Mutations in a minibinder against MsrB

The target was the peptide methionine sulfoxide reductase MsrB from Chthoniobacter flavus, a member of an enzyme family that repairs oxidized methionine.

Target sequence: MQVRAADPTPTDDKEKAKETVNVTVNMNKDELRKKLTPQQYKVACEGSTEPPFHNAYWNNHEAGIYVDVISGEPLFTSLDKFDSGTGWPSFTRTLKKDAIVEKRDESFGAVRTEVRSSKSDAHLGHVFNDGPAPTGLRYCINSASLKFIPVAELKAKGYGEYLPLFEKAGEAKPEAKAEEPAKK

The site combined strand residues R112, H126, F128, R138 and C140 with loops spanning G47 to F53, S84 to W88, F108 to A110, and D130.

Starting binder sequence: QNLSDYSSEEMVKILMKLYREARKLLRKTKSPEEKKRIRKAINRYLIYLEYYGEQDPEVLKEELREFNQ

Predicted complex (target, then binder):
């Protein structure tokens, strides 16, 4: 039955959604270079590390969420963010467990755990077991792989389902812990 | 931060020295609390080495060669 109604709205929406997902998953290097700044591309696509203390979010204390700079997938929330003293944004847990893939990294004669976005395969950073309570985890993330969405913009940007997280923003969250000096 | 006072070559050498000494100290340390503190320092050194090593990869390569001996 080849008869497609001349009203493509529902079919176009489904076909457009499929094409959008496919493009995001299969976006080539040239398309990514056009959408991303050179720094974002080097970090997210090539696995480089951005400069400490000279990146967008290391000292951002605004309420909101951090999404994948490529796919828009929600990755972290300000509620889990803390000041690590390292010069990179740090989080105690992910917003969505299945949005992150962990990979073994054996550089420097040590084993570390790289963290990548499951949706875009973007390099995000590393996760360590040296974080504060309650999780003991520290996700040390490059700002260049993230885009911050403030609470005020969540609904307008299509992230309204996360607004309820911030209705309880006055509750205690893991307090930002001052990093202990090198010497105790 | 006085990090801008050092070249990336100098930073790689400083960080490699700190990393070696922290690894030695970790092996000698019995206290779980002190081990945690030392591991935290090591993790910081490794991320900084990754950043500065990208600026001077030949310096990092030479320092790692000496480290592995």
């Amino acid at each position: 039955m080849q008869v497609r109604a001349a009203d493509p709205t529902p079919t176009d929406d489904k076909e457009k959604a499929k094409e959008t997902v496919n493009v995001t998953v299969n976006m080539n290097k040239d398309e990514l270079r056009k959408k991303l700044t050179p720094q974002q591309y080097k970090v997210a696509c090539e696995g480089s590390t951005e400069p400490p203390f000279h990146n967008a979010y290391w000292n951002n204390h605004e309420a909101g969420i951090y999404v994948d700079v490529i796919s828009g997938e929600p990755l972290f929330t300000s509620l889990d963010k803390f000041d690590s003293g390292t010069g990179w944004p740090s989080f105690t847990r992910t917003l969505k467990k299945d949005a992150i893939v962990e990979k073994r990294d054996e550089s420097f004669g040590a084993v570390r755990t790289e963290v990548r976005s499951s949706k875009s395969d973007a390099h995000l950073g590393h996760v360590f077991n040296d974080g504060p309570a309650p999780t003991g985890l520290r996700y040390c993330i490059n700002s260049a792989s993230l885009k911050f969405i403030p609470v005020a913009e969540l609904k307008a940007k299509g992230y309204g389902e996360y607004l309820p997280l911030f209705e309880k923003a006055g509750e205690a969250k893991p307090e930002a812990k001052a990093e202990e000096p090198a010497k105790k | 931060q006085n990090l801008s006072d050092y070249s990336s070559e100098e930073m790689v050498k400083i960080l490699m020295k700190l990393y070696r000494e922290a690894r030695k100290l970790l092996r000698k340390t019995k206290s779980p609390e002190e081990k945690k503190r030392i591991r935290k320092a090591i993790n910081r050194y490794l991320i900084y080495l990754e950043y500065y090593g990208e600026q001077d990869p030949e310096v990092l390569k030479e320092e790692l060669r000496e480290f592995n001996q």

The 69-residue binder laid its second helix across this site, while its first and third helices met the target's F108 loop. All structures and binding outcomes were computed, not measured. Each variant was built on and compared with the baseline, the best design up to that point.

The L49M variant's predicted affinity sank far below the baseline. L49, in the binder's second helix, had packed against target F108, and with methionine the complex could not be modelled reliably. Both side chains are hydrophobic, so leucine's branched shape may have mattered.

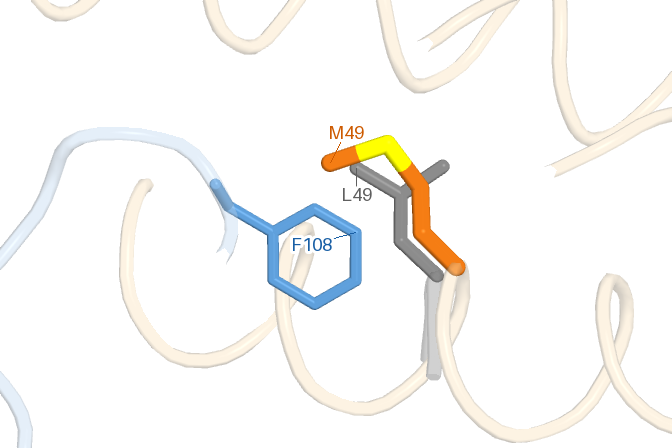
L49M beside target F108, with the old side chain in gray, the new one in orange and target residues in blue. Only one of the repeated predictions is pictured each time, with dashes for its possible hydrogen bonds; the text counts only contacts that most of the models share.

With N43M/I47Q in the sequence, predicted affinity was lower. In the second helix, M43 kept asparagine's packing on target F128 but could not replace its hydrogen bond to D130. Q47 stayed against target W88 and F128, left H126 and hydrogen-bonded to R138. Binder R23 and L64 also lost their hold on the F108 loop. New packing by binder L3 and R44 apparently did not compensate, and neither mutation could be blamed individually.

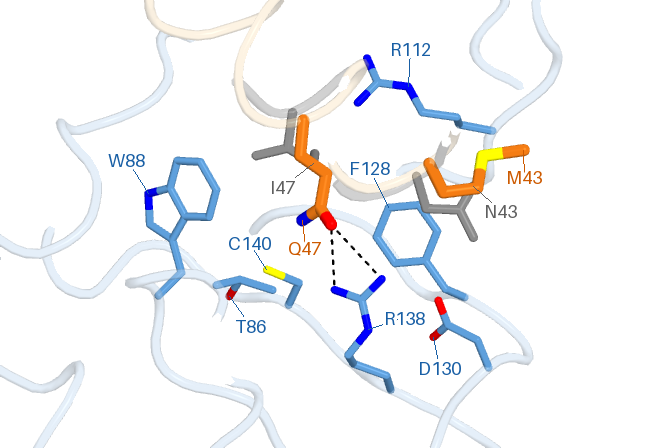
N43M/I47Q among target W88, F128, D130 and R138.

Against the target, R23K/L64E was predicted to perform far worse than the baseline. R23, in the first helix, had hydrogen-bonded to the backbone of target G109, whereas the shorter lysine only grazed that loop. E64, in the third helix, still lay against target F108, but put a charge where leucine had offered a nonpolar surface. Either change could have been costly.

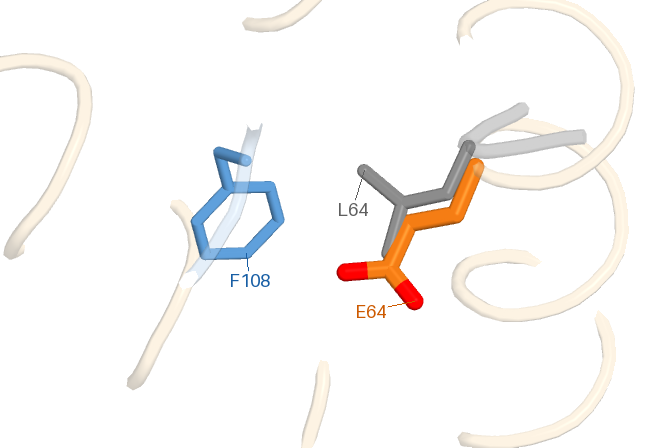
L64E beside target F108.

Y51D likely made the design a far looser binder. The tyrosine, in the second helix, had covered target T49, E50, P51 and P52, and the variant had no dependable placement. Aspartate lacks a ring to lay against prolines and might also have been repelled by the target's E50.

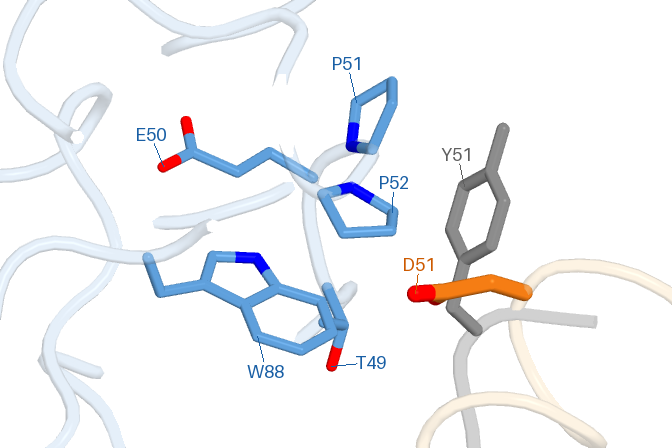
Y51D overlaid on the earlier pose, with target T49, E50, P51, P52 and W88.

Carrying I47Y, the binder was expected to bind far worse than the baseline. Isoleucine had nestled among target W88, H126 and F128. With tyrosine, no trustworthy complex emerged, suggesting that this pocket lacked room for a large ring.

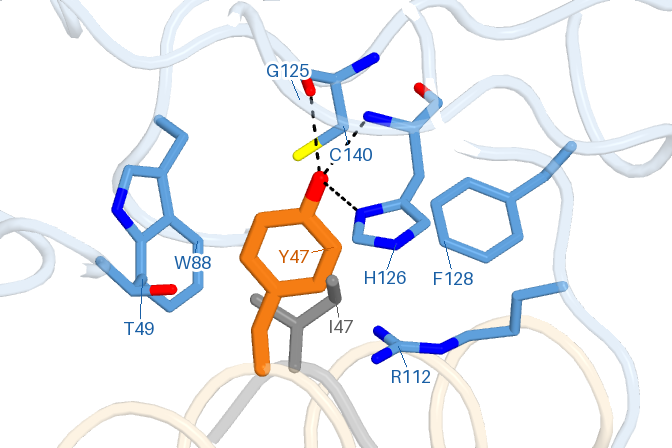
I47Y among target W88, H126, F128 and C140.

Predicted binding under L49G was severely impaired. Glycine kept only a trace of leucine's contact with target F108, and binder Y19, R23 and R44 all lost their hydrogen bonds to the target backbone, although binder I47 gained contact with C140. Removing the side chain, and perhaps weakening the helix, seemed to unsettle the wider interface.

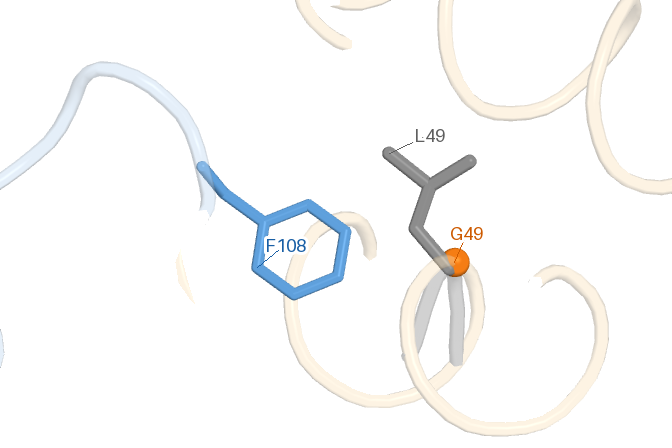
L49G beside target F108.

The L60H/F67G variant's affinity probably fell far below the baseline. Both positions lay in the third helix. H60 still packed on target F108, though with a more polar side chain, while G67 gave up phenylalanine's faint contact with it. These modest changes did not clearly explain so large a drop; the glycine may have destabilized the binder itself.

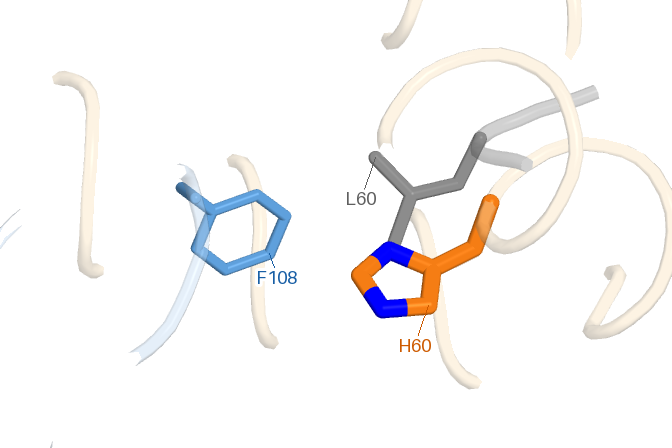
L60H beside target F108.

Once E50Y/E54L was introduced, computed affinity was much lower. In the second helix, binder E50 had formed a salt bridge with target R112 and packed on F108, while E54 had rested on S48 and hydrogen-bonded to the T49 backbone. The variant's binding mode was uncertain, and the loss of either carboxylate could have contributed.

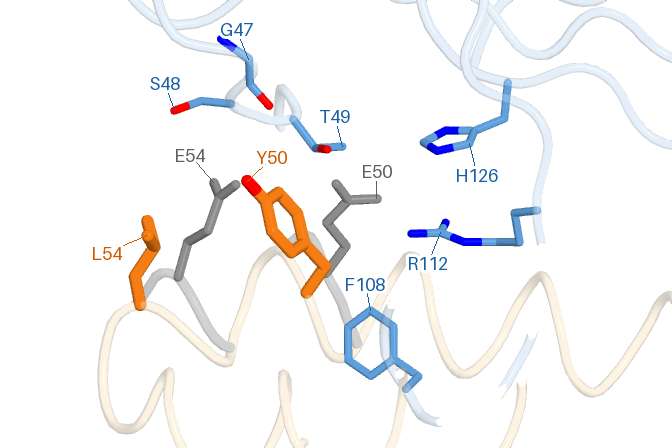
E50Y/E54L overlaid on the earlier pose, with target S48, T49, F108 and R112.

L49W performed far worse than the baseline in the prediction. Leucine's packing on target F108 gave way to a complex that could not be placed with confidence. Taken with methionine and glycine, tryptophan suggested that this position needed a particular fit, which extra hydrophobic bulk did not supply.

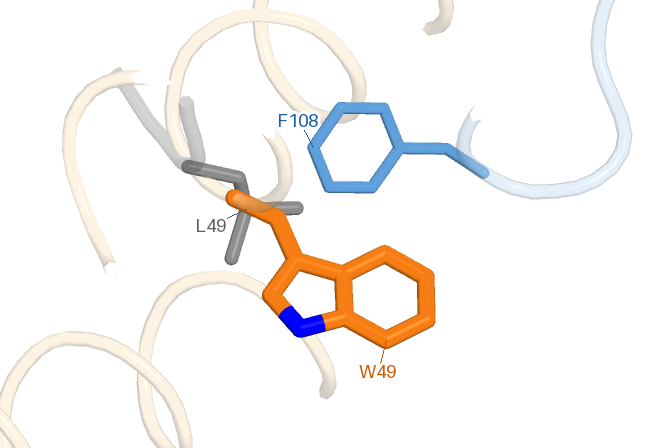
L49W overlaid on the earlier pose, beside target F108.

E50Y/L64I was expected to make the design a much looser binder. Tyrosine again removed the charge that paired with target R112, while isoleucine altered the branching of a side chain that had packed on F108. No reliable arrangement was found. The recurrence of E50Y cast suspicion on it, but it was never tested alone.

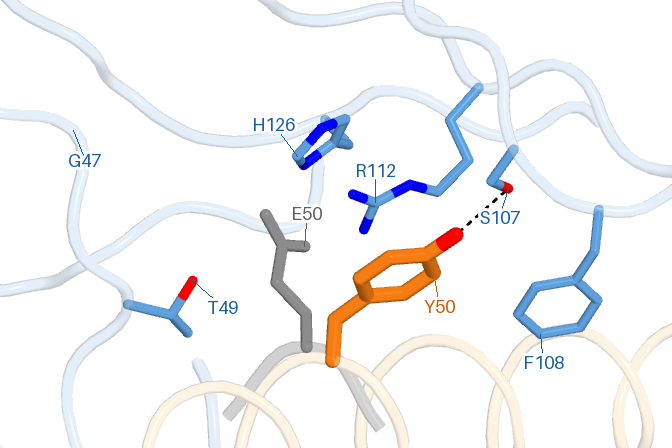
E50Y near target T49, F108, R112 and H126.

With L60F/N68L, the binder was predicted to bind better than the baseline. In the third helix, F60 packed on target F108 as leucine had, plausibly adding a favorable meeting of aromatic rings. L68 brushed target G109, where asparagine had made no lasting contact. Their contributions could not be separated, and both were carried into the new baseline.

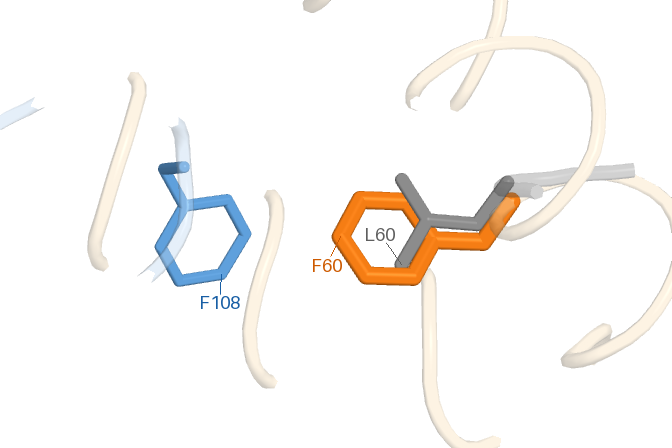
L60F beside target F108.

Modelled binding under L49Y/E50K was badly impaired, and the binder's position became uncertain. L49, only lightly touching target F108 in this baseline, was replaced by a bulky ring. Lysine put a positive charge where glutamate had paired with target R112. Crowding and repulsion were both plausible causes.

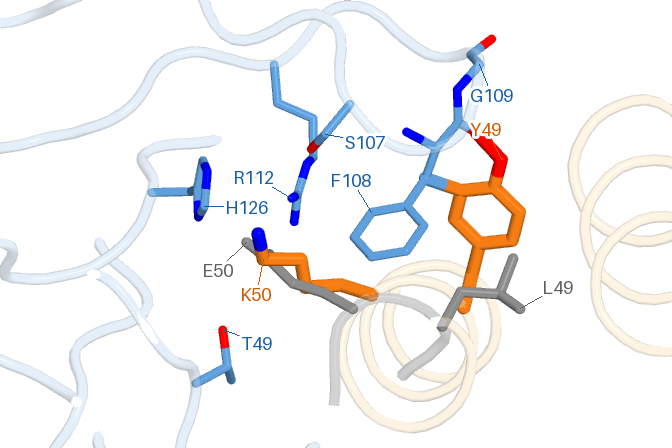
L49Y/E50K near target F108, G109 and R112.

The L25E variant's predicted affinity dropped far below the baseline, with no convincing complex. L25, in the first helix, had made no stable contact with the target, so lost contacts offered no explanation. Glutamate may have disturbed the packing of the binder's own helices.

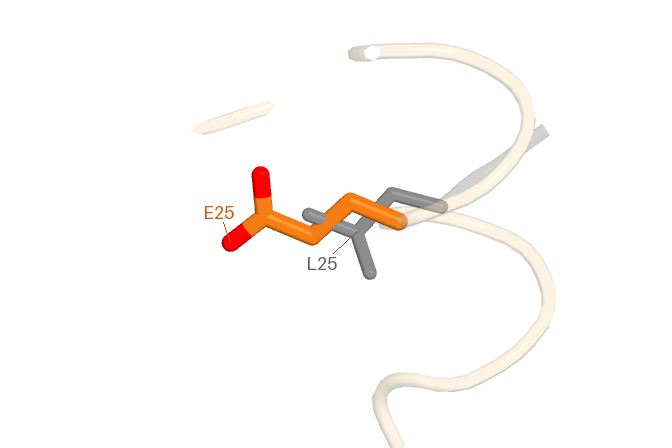
L25E overlaid on the earlier pose, with no target residue close enough to be drawn.

Once Y51K/F60A was in place, expected affinity was far lower. The pair removed the ring covering target T49 to P52 and the ring against F108, leaving no credible bound structure. Lysine might have complemented the target's E50, but any such benefit evidently did not offset the combined loss.

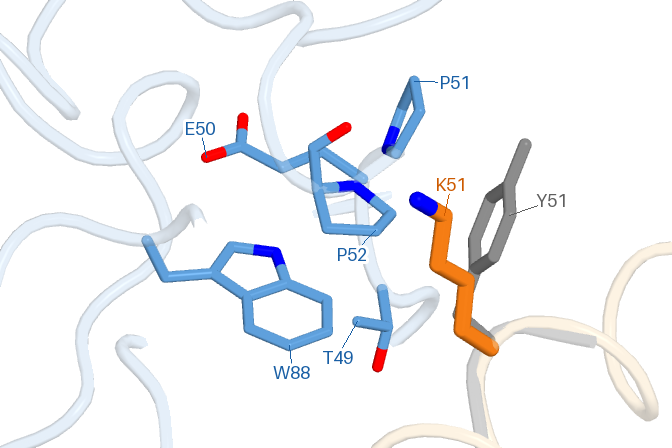
Y51K overlaid on the earlier pose, with target T49, E50, P51, P52 and W88.

Against the target, Y19R was computed to perform far worse than the baseline. Y19, in the first helix, had hydrogen-bonded to the backbone of target F108, and the variant could not be positioned reliably. Arginine also donates hydrogen bonds, so tyrosine's rigid shape or lack of charge probably mattered too.

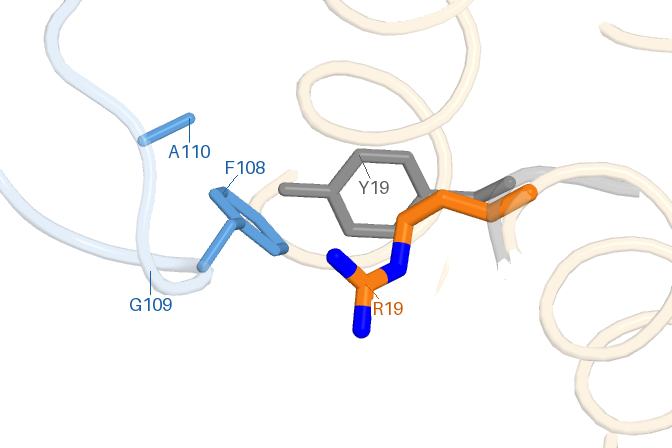
Y19R overlaid on the earlier pose, with target F108, G109 and A110.

E50D likely made the design a tighter binder. Aspartate kept the salt bridge with target R112, exchanged packing on F108 for packing on T49, and no longer sat close to the negative charge of target D105. Binder Y19 also gained packing on F108. The shorter acid seemed to retain the attraction while easing a repulsion, and E50D joined L60F/N68L in the baseline.

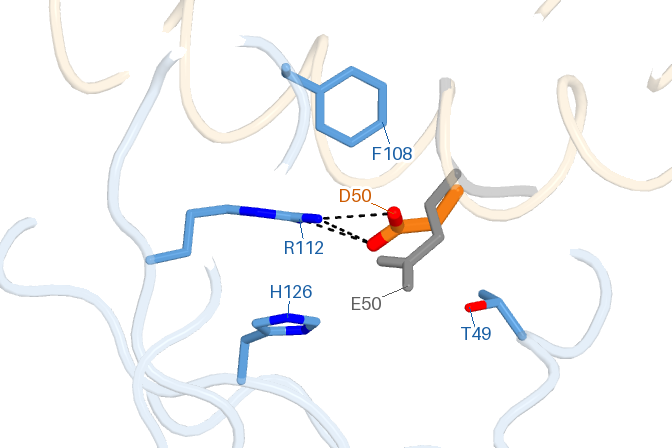
E50D among target T49, F108, R112 and H126.

Carrying L3F/I47E, the binder was predicted to bind about as well as the baseline. Position 3, in a loop, made no persistent target contact with either residue. E47 stayed against target W88 and F128, traded H126 for C140 and formed a salt bridge with R138, while binder R44 lost its hydrogen bond to the S84 backbone. The new charge pairing may have balanced that loss and the cost of burying an acid. Neither mutation was kept.

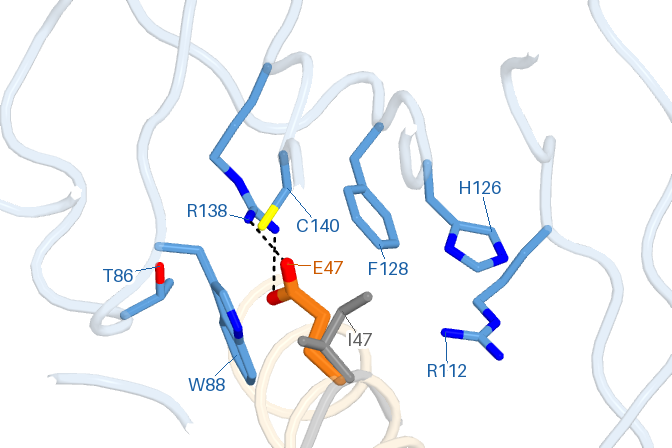
I47E among target W88, H126, F128, R138 and C140.

Predicted binding under R44L/D50L was greatly impaired, with no well-defined complex. In the second helix, R44 had hydrogen-bonded to the backbone of target S84 and packed on T86, while D50 had paired with R112. Leucine side chains could make neither polar interaction, though the share owed to each mutation was unknown.

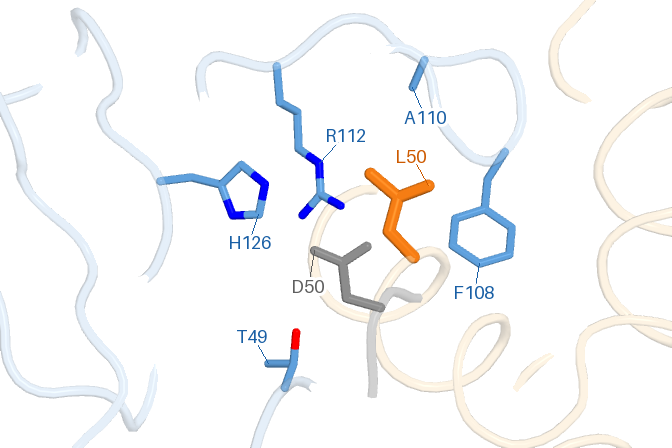
D50L near target T49, F108, R112 and H126.

The best design overall was E50D/L60F/N68L, which had a confidently modelled interface and was predicted to bind far better than the starting binder.

Final binder sequence: QNLSDYSSEEMVKILMKLYREARKLLRKTKSPEEKKRIRKAINRYLIYLDYYGEQDPEVFKEELREFLQ

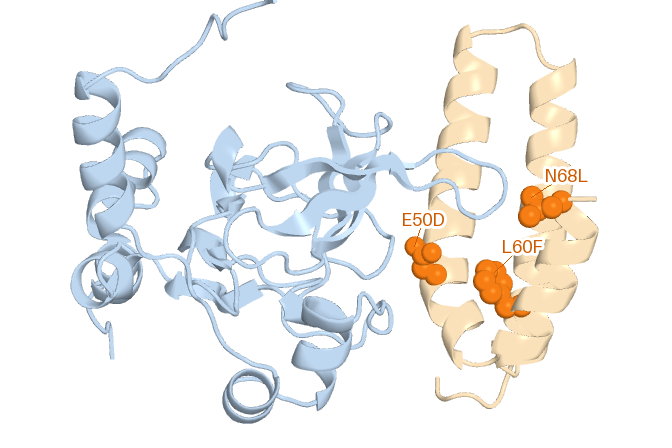
The final complex, with the target in pale blue, the binder in pale orange and side chains differing from the start as orange spheres.

The predictions favored a close-fitting, largely nonpolar surround for target F108, supplied by binder Y19, L46, L49, F60 and L64. Leucine was the best residue tried at 49, and phenylalanine at 60 was favored together with leucine at 68. Along the second helix, they favored a short acid at 50, pairing with target R112 while staying clear of D105, and tyrosine at 51 over the target's prolines. Isoleucine at 47 suited the W88, H126 and F128 pocket, although glutamate reaching R138 was tolerated alongside L3F.

The favored design also kept hydrogen bonds from binder Y19, R23, R44, Y48 and E54 to the target backbone, and from N43 to D130. Of these positions, only 19 was mutated alone and 48 was untested. The predictions argued against bulky rings at 47 or 49, glycine or methionine at 49, and charged replacements for Y19, Y51 or even the noncontacting L25. Every variant lacking an acid at 50 also fared far worse in the predictions, though each carried a second mutation.